Interviewer: The target is an acyl carrier protein from Streptomycetaceae, with this sequence: MMSGKEVFEQIRDLIVAVKSTTAPVSADDITEDSVFEQPPLAMDSLDFAQFVVGIEETFGLIAYDSDFLRLATVRDAVELVEEFLSQPSARGHFA

The starting minibinder is: PLEEVLERAAPEIPEMFDRNPGNAKAVVFLFARLILREMREGRRNFDPEEQELRIELTIEYFLEFVDEEFDEEDKEFVKEKIEKLRRRVDRLQ

Computed backbone of the complex, before any changes:
């Protein structure tokens, strides 16, 4: 089972990868308190869509639109992934 | 072929607008997610030239709803984001 720190590190590295082609950010500048739409992340809807697709691919996550539309901070994304990984769900619901 | 591509996108696109009235940011997010999923599926099932054309036709269909649903400020916002999406798609191919 992955720890919350390991989940954070994977999410952090995915954000770096998504931002690498637009406005690069350093992994060292990303914390759980980082807000996706605010500096230093400053992710727009396109960056965020790419991030969400990356999350689904990396963790085998199946999530609803409402789950992603509620994410404001990196911590929110970590918690969503942790909740998914902790459930023996066949259908991947997060509500 | 091309009509089949539009038919597959046909139900999802109107639902984006129905579920998110007046919310240009949400619609851009959902549409970008749709396009990125189509690119992933197309790499497995279709050649690159056909996939590129499918993506362009899907964008054109989406923009018809943008023109109907949003005021000029939101139209400009969405269209600017769609141009950025086109460039991002080109880089990912």
């Amino acid at each position: 089972m992955m720890s919350g720190k390991e989940v954070f590190e994977q999410i952090r590295d995915l954000i770096v990868a998504v931002k690498s082609t637009t406005a690069p950010v350093s992994a060292d500048d990303i914390t759980e308190d980082s807000v996706f739409e605010q500096p230093p992340l400053a992710m727009d809807s396109l960056d965020f869509a790419q991030f969400v697709v990356g999350i689904e691919e990396t963790f085998g996550l199946i999530a609803y639109d409402s789950d992603f539309l509620r994410l404001a901070t990196v911590r929110d994304a970590v918690e969503l992934v942790e909740e998914f990984l902790s459930q023996p769900s066949a259908r991947g619901h997060f509500a | 072929p091309l009509e089949e591509v539009l038919e597959r996108a046909a139900p999802e696109i109107p639902e984006m607008f129905d579920r998110n009235p007046g919310n240009a940011k949400a619609v851009v997010f959902l549409f970008a997610r749709l396009i990125l999923r189509e690119m992933r599926e197309g790499r497995r099932n279709f050649d690159p030239e056909e996939q590129e054309l499918r993506i362009e036709l899907t964008i054109e269909y989406f923009l018809e709803f943008v023109d109907e649903e949003f005021d000029e400020e939101d139209k400009e916002f969405v269209k600017e984001k769609i141009e950025k999406l086109r460039r991002r798609v080109d880089r990912l191919q």

Designer: Every structure and binding outcome here comes from computation, not from experiment.

Interviewer: If Arg40Ala is made in the binder's second helix, would you expect stronger or weaker binding?

Designer: Much weaker, by prediction. Arg40 only grazes the target's Val53, yet with alanine there the binder has no reliable placement. That faint contact doesn't explain the loss, though a long, positive side chain may suit this acidic target.

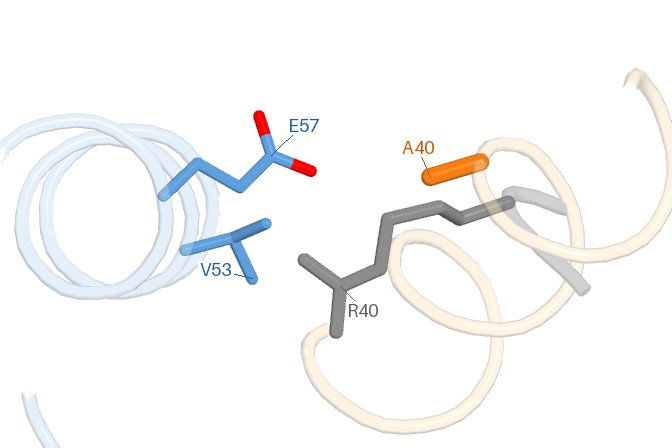
Arg40Ala near the target's Val53 and Glu57, with the old side chain gray, the new one orange and target residues blue. The close-ups each come from a single predicted structure, whose polar contacts are dashed; the text counts only contacts that most of the models share.

Interviewer: Is it fair to say that Leu30Ala, in the same helix, outperforms the reference, our best design so far?

Designer: No, predicted performance is on par. Leu30 rests against the target's Asp65, which alanine scarcely reaches, while the binder's Arg33 picks up contact with the target's Ala49. The leucine seems to contribute little here, and the starting design remains the reference.

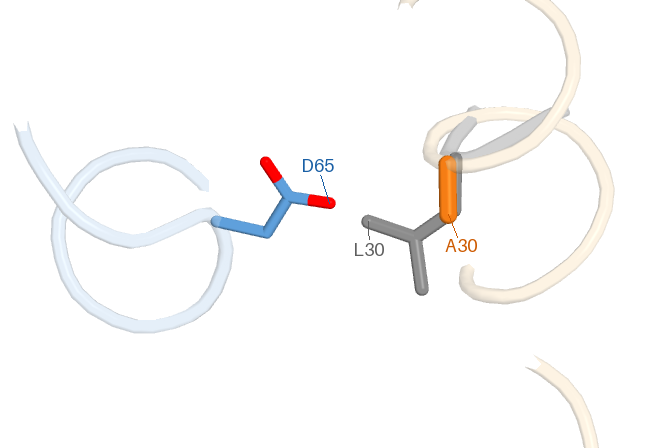
Leu30Ala beside the target's Asp65.

Interviewer: Does the Arg40Phe mutant outperform the reference?

Designer: No, it is predicted to underperform badly. Arginine's light touch on the target's Val53 gives way to a complex that can't be modelled with confidence. Since a large ring fares as poorly as alanine, bulk alone apparently cannot replace arginine.

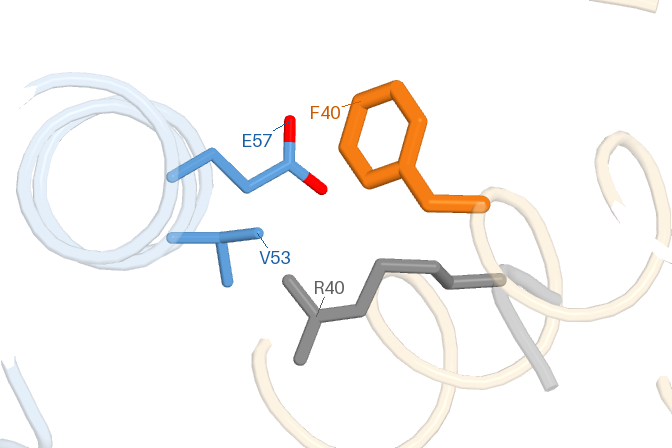
Arg40Phe near the target's Val53 and Glu57.

Interviewer: Is Arg33His, also in the second helix, an upgrade?

Designer: Yes, a predicted upgrade, and it becomes the reference. Arg33 lies against the target's Val52, forms salt bridges with Glu56 and Asp65, and hydrogen-bonds to the backbone of Ala63. Histidine gives up the salt bridges and backbone bond, but keeps Val52 and hydrogen-bonds to both acids. A compact polar ring may fit this partly greasy, partly acidic spot better than a long, flexible chain.

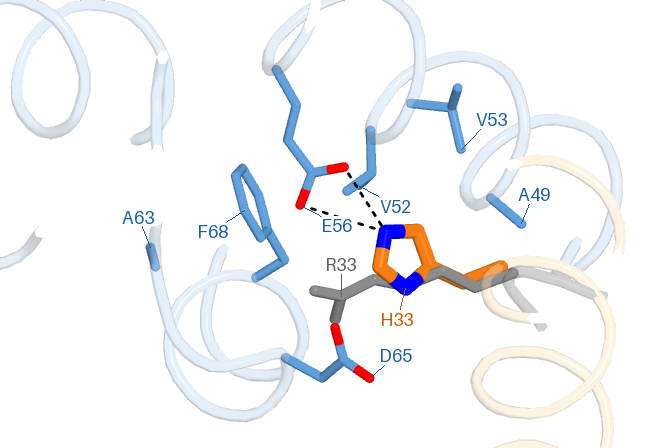
Arg33His among the target's Val52, Glu56, Ala63 and Asp65.

Interviewer: Would Arg88Ile, in the binder's fourth helix, outcompete the reference?

Designer: Yes, the prediction suggests it would, so it joins His33 in the reference. Arg88 touches the target's Leu46, hydrogen-bonds to its backbone and to Gln50, and forms a salt bridge with Asp47. Isoleucine simply nestles against Leu46 and Gln50. Covering the leucine with a nonpolar group is probably worth more than polar bonds that must compete with water.

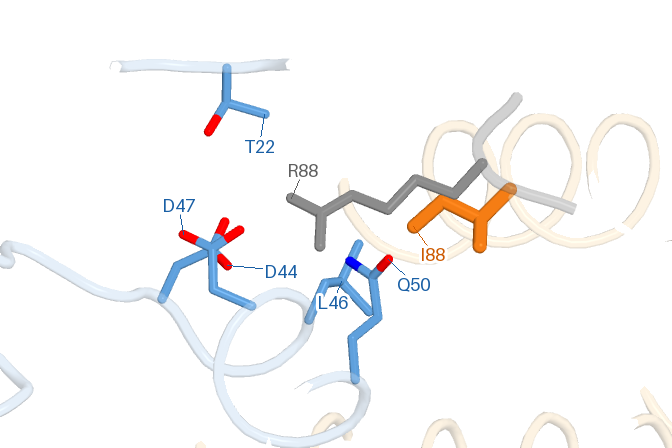
Arg88Ile beside the target's Leu46, Asp47 and Gln50.

Interviewer: With Ala32Asn, in the second helix, would you expect a stronger or weaker binder?

Designer: A far weaker one is predicted. Ala32 just brushes the target's Leu46 and Ala49, and asparagine leaves the docking uncertain. I infer that the gap is too narrow for a larger side chain, and its nonpolar walls offer an amide little.

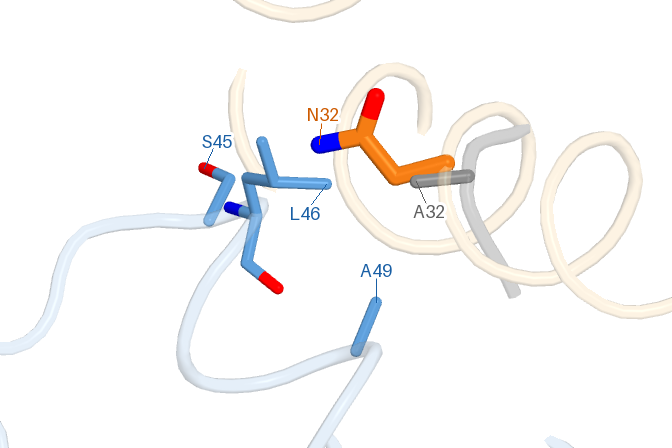
Ala32Asn facing the target's Ser45, Leu46 and Ala49.

Interviewer: Is it accurate to say that Val28Phe, a turn earlier, outperforms the reference?

Designer: No, it underperforms in the prediction. Val28 sits against the target's Ser45, and phenylalanine reaches Leu46 too. The binder's Arg37 also gains a salt bridge with the target's Glu56. These additions don't account for the decline, though the ring may disturb how the helix seats.

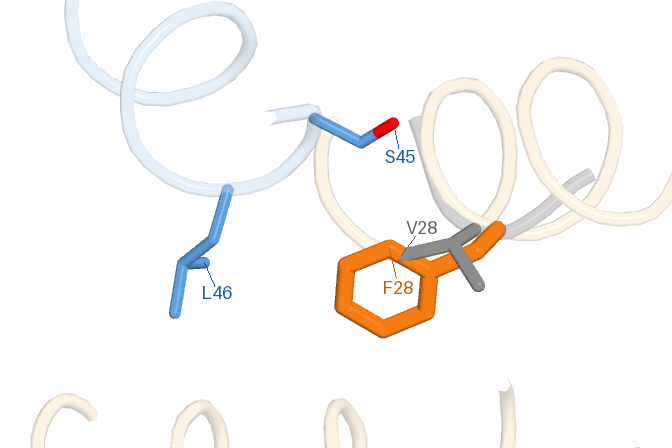
Val28Phe beside the target's Ser45 and Leu46.

Interviewer: Does Lys25Leu, near the start of that helix, outperform the reference?

Designer: No, its predicted binding is far poorer. Lys25 makes a salt bridge with the target's Glu37 and a backbone hydrogen bond to Ser45. With leucine, no dependable arrangement emerges. Leucine cannot pair with an acid, so the charge probably helps fix this end of the helix.

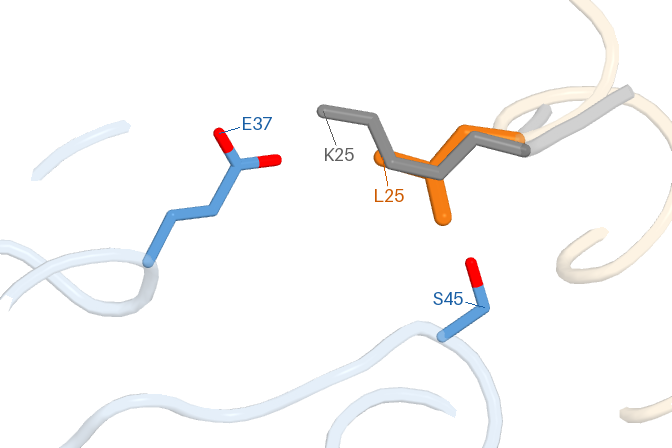
Lys25Leu near the target's Glu37 and Ser45.

Interviewer: Is Glu41Ala, toward the helix's other end, an upgrade?

Designer: Yes, a large predicted upgrade, and it is carried forward with His33 and Ile88. Neither glutamate nor alanine keeps a lasting contact with the target, so direct contacts can't explain it. Removing a negative charge may ease repulsion from the target's nearby Glu57, or alanine may steady the helix.

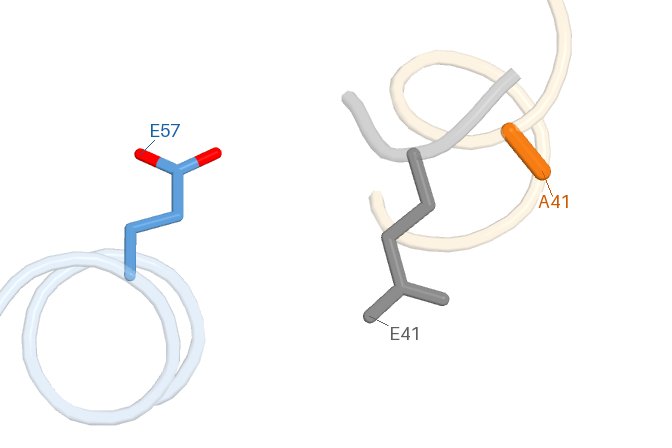
Glu41Ala with the target's Glu57.

Interviewer: Would Asp74Ser, in the fourth helix, outcompete this new reference?

Designer: No, it is expected to lose by a wide margin. Neither residue holds any contact with the target, and the binder's Arg37 gains a salt bridge to the target's Glu56, so the interface offers no clear cause. Asp74 may support the binder's own fold. Removing an acid is evidently no general recipe.

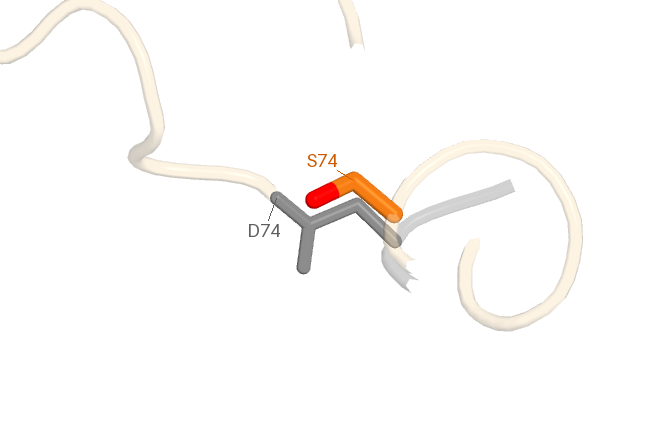
Asp74Ser, with no target residue close enough to be drawn.

Interviewer: If Lys25Tyr is made, is the binder stronger or weaker?

Designer: Much weaker, as modelled. Lysine's links to the target's Glu37 and Ser45 give way to an unresolved placement, as with leucine. Tyrosine can hydrogen-bond but has no positive charge, which strengthens the inference that the charge matters.

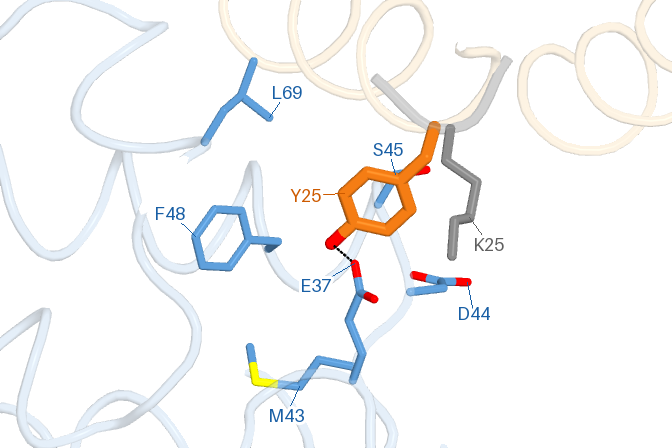
Lys25Tyr near the target's Glu37, Asp44, Ser45 and Phe48.

Interviewer: Is it fair to say that Arg40Ile outperforms the reference?

Designer: No, it is predicted to fall far short. In the current reference, Arg40 lies along the target's Glu57, whereas isoleucine meets Val53. The binder's Leu30 and Leu36 lose the target's Leu69 and Val53 respectively, although the binder's Arg37 pairs with the target's Glu56. Small, aromatic and branched replacements all do poorly, suggesting a need for arginine's reach and charge.

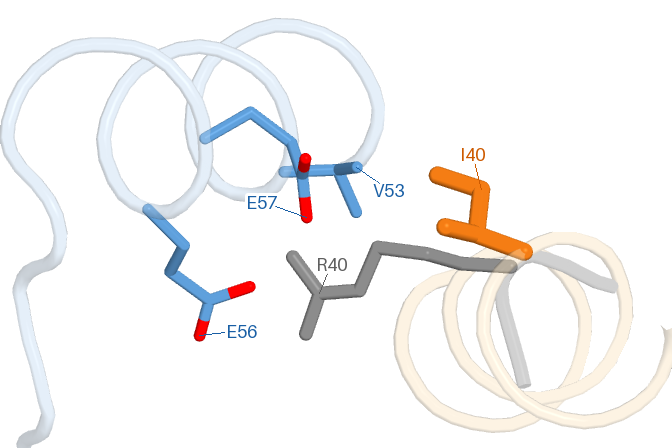
Arg40Ile near the target's Val53, Glu56 and Glu57.

Interviewer: Does Arg37Met, a turn earlier in the binder, outperform the reference?

Designer: No, it underperforms heavily in the prediction. Arg37 only skims the target's Glu56, and methionine makes no persistent contact. The binder's Phe29 gains the target's Asp65, but its Lys25, Leu30 and His33 lose contacts with the target's Glu37, Leu69 and Glu56 respectively. A positive charge near this acidic patch may help align the whole helix.

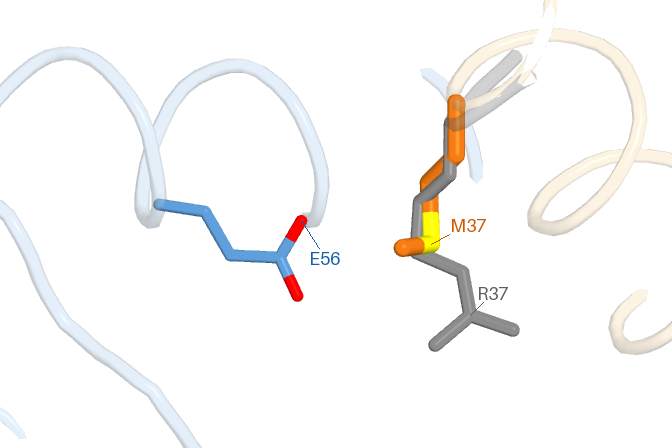
Arg37Met near the target's Glu56.

Interviewer: Is His33Phe an upgrade?

Designer: No, a steep predicted downgrade. His33 now touches the target's Val52, Glu56 and Phe68, and hydrogen-bonds to Glu56. Phenylalanine touches Val52, Val53 and Glu56 but cannot form that bond. The binder's Arg37 pairs with the target's Glu56, while its Lys25, Phe29 and Leu36 lose the target's Glu37, Phe68 and Val53 respectively. Taken with arginine, this suggests the site favors a side chain both compact and polar.

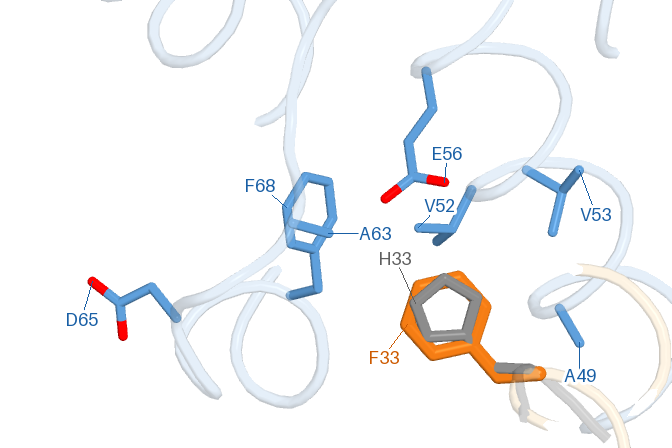
His33Phe among the target's Val52, Val53, Glu56 and Phe68.

Interviewer: Would Ile88Arg, restoring the original residue, outcompete the reference?

Designer: No, it is predicted to lose heavily. Arginine recovers its salt bridge with the target's Asp47 and its hydrogen bonds to Gln50 and the Leu46 backbone. It still touches Leu46, but isoleucine's snug contact with Gln50 goes, and the binder's His33 stops resting against the target's Glu56. Again, nonpolar contact seems the better bargain here.

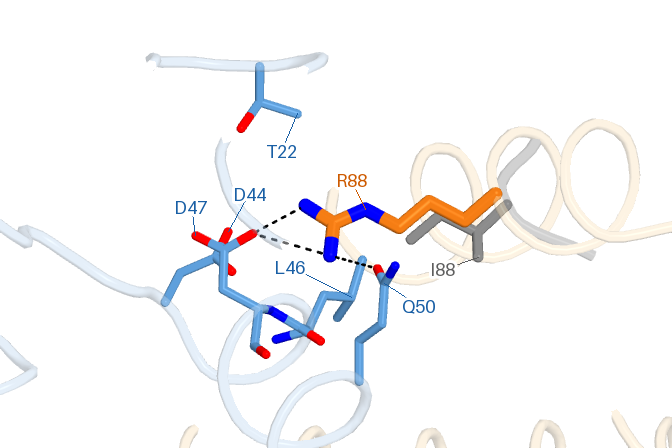
Ile88Arg beside the target's Leu46, Asp47 and Gln50.

Interviewer: Would you expect Leu85Tyr, in the same helix, to bind more strongly or more weakly?

Designer: Far more weakly, according to the prediction. Leu85 makes only glancing contact with the target's Leu46, and the tyrosine mutant has no trustworthy docked position. The larger ring may crowd Leu46 or upset the fit between the binder's own helices.

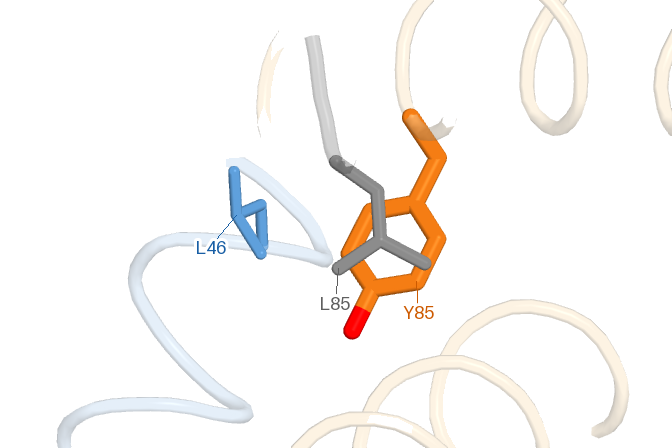
Leu85Tyr near the target's Leu46.

Interviewer: Is it accurate to say that Phe29Val, in the second helix, outperforms the reference?

Designer: No, it is computed to be much worse. Phe29 fills a hydrophobic patch formed by the target's Phe48, Ala49, Val52, Phe68 and Leu69. Valine loses Ala49 and Val52 and picks up Ser45. The binder's Ala26 and Leu30 gain the target's Leu69 and Phe68 respectively, but the binder's Lys25 loses its backbone hydrogen bond to the target's Ser45. The helix appears to shift around a space valine cannot fill.

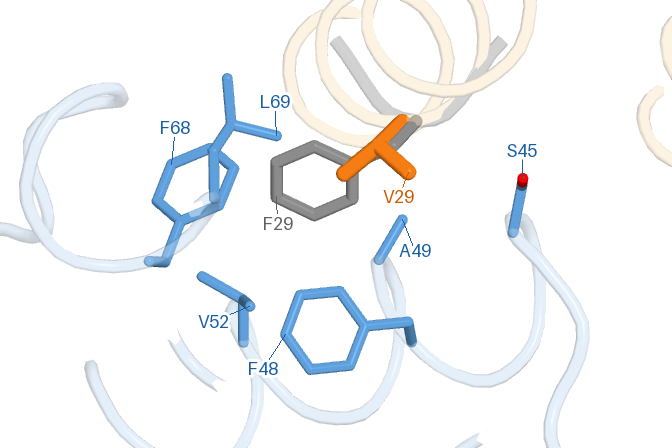
Phe29Val among the target's Phe48, Ala49, Val52, Phe68 and Leu69.

Interviewer: Does Lys84Glu, in the fourth helix, outperform the reference?

Designer: No, it is predicted to underperform. Both side chains lean on the target's Leu46, but glutamate brings a negative charge close to the target's Asp44. With the Leu46 contact preserved, repulsion is the likely cause.

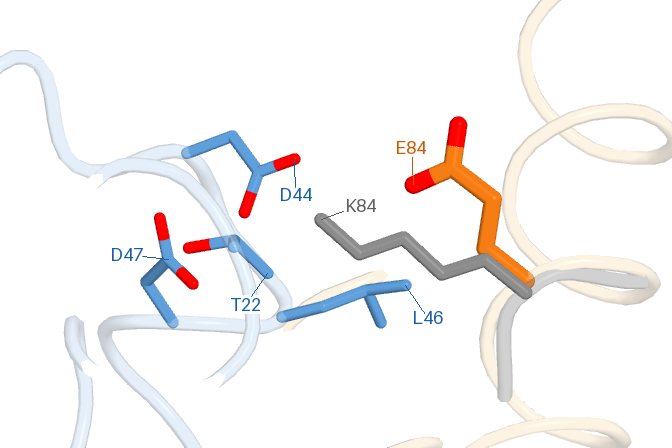
Lys84Glu near the target's Asp44, Leu46 and Asp47.

Interviewer: Is Ala32Ile an upgrade?

Designer: No, a large downgrade in predicted binding. Where alanine lightly meets the target's Leu46 and Ala49, isoleucine presses against both and against Ser45. Meanwhile the binder's Lys25 and Val28 lose their links to the target's Ser45, and its Phe29 loses the target's Phe68. Polar asparagine and nonpolar isoleucine both do poorly, so size is probably the problem, with extra bulk wedging the surfaces apart.

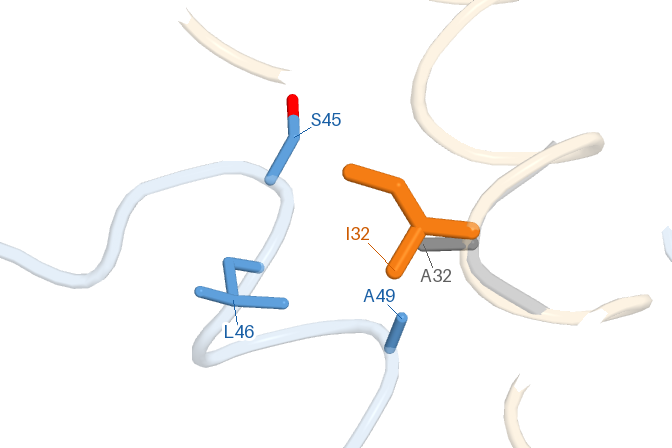
Ala32Ile facing the target's Ser45, Leu46 and Ala49.

Interviewer: Which design comes out best overall?

Designer: The one carrying Arg33His, Glu41Ala and Arg88Ile. It is predicted to bind far better than the start, with a confidently modelled interface. Its sequence is: PLEEVLERAAPEIPEMFDRNPGNAKAVVFLFAHLILREMRAGRRNFDPEEQELRIELTIEYFLEFVDEEFDEEDKEFVKEKIEKLRRIVDRLQ

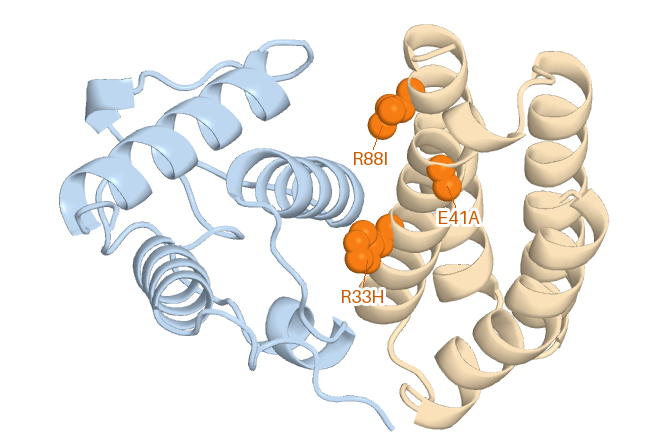
The final complex, with the target pale blue, the binder pale orange and the side chains that differ from the start as orange spheres.

Interviewer: What does this target want from a binder?

Designer: The predictions favor a hydrophobic center with close-fitting neighbors. The binder's second helix supplies a large aromatic, Phe29, for the patch around the target's Phe48, Val52, Phe68 and Leu69. Its Leu36 covers the target's Ala49, Gln50 and Val53, and its compact, polar His33 hydrogen-bonds to the target's Glu56. From the fourth helix, nonpolar Ile88 is preferred over arginine against the target's Leu46 and Gln50.

Around that center, they favor positive side chains facing acids. The binder's Lys25 and Lys81 pair with the target's Glu37 and Asp44 respectively, and its Arg37 and Arg40 lie near the target's Glu56 and Glu57. Alanine is preferred to glutamate at binder position 41, and Asp74 is worth keeping although it lies away from the target.

They disfavor extra bulk at binder positions 28, 32 and 85, a small residue at 29, a nonpolar ring at 33, an acid at 84, and loss of positive charge at 25, 37 or 40. Added contacts or salt bridges alone do not signal better predicted binding, especially when the rest of the interface shifts to accommodate them.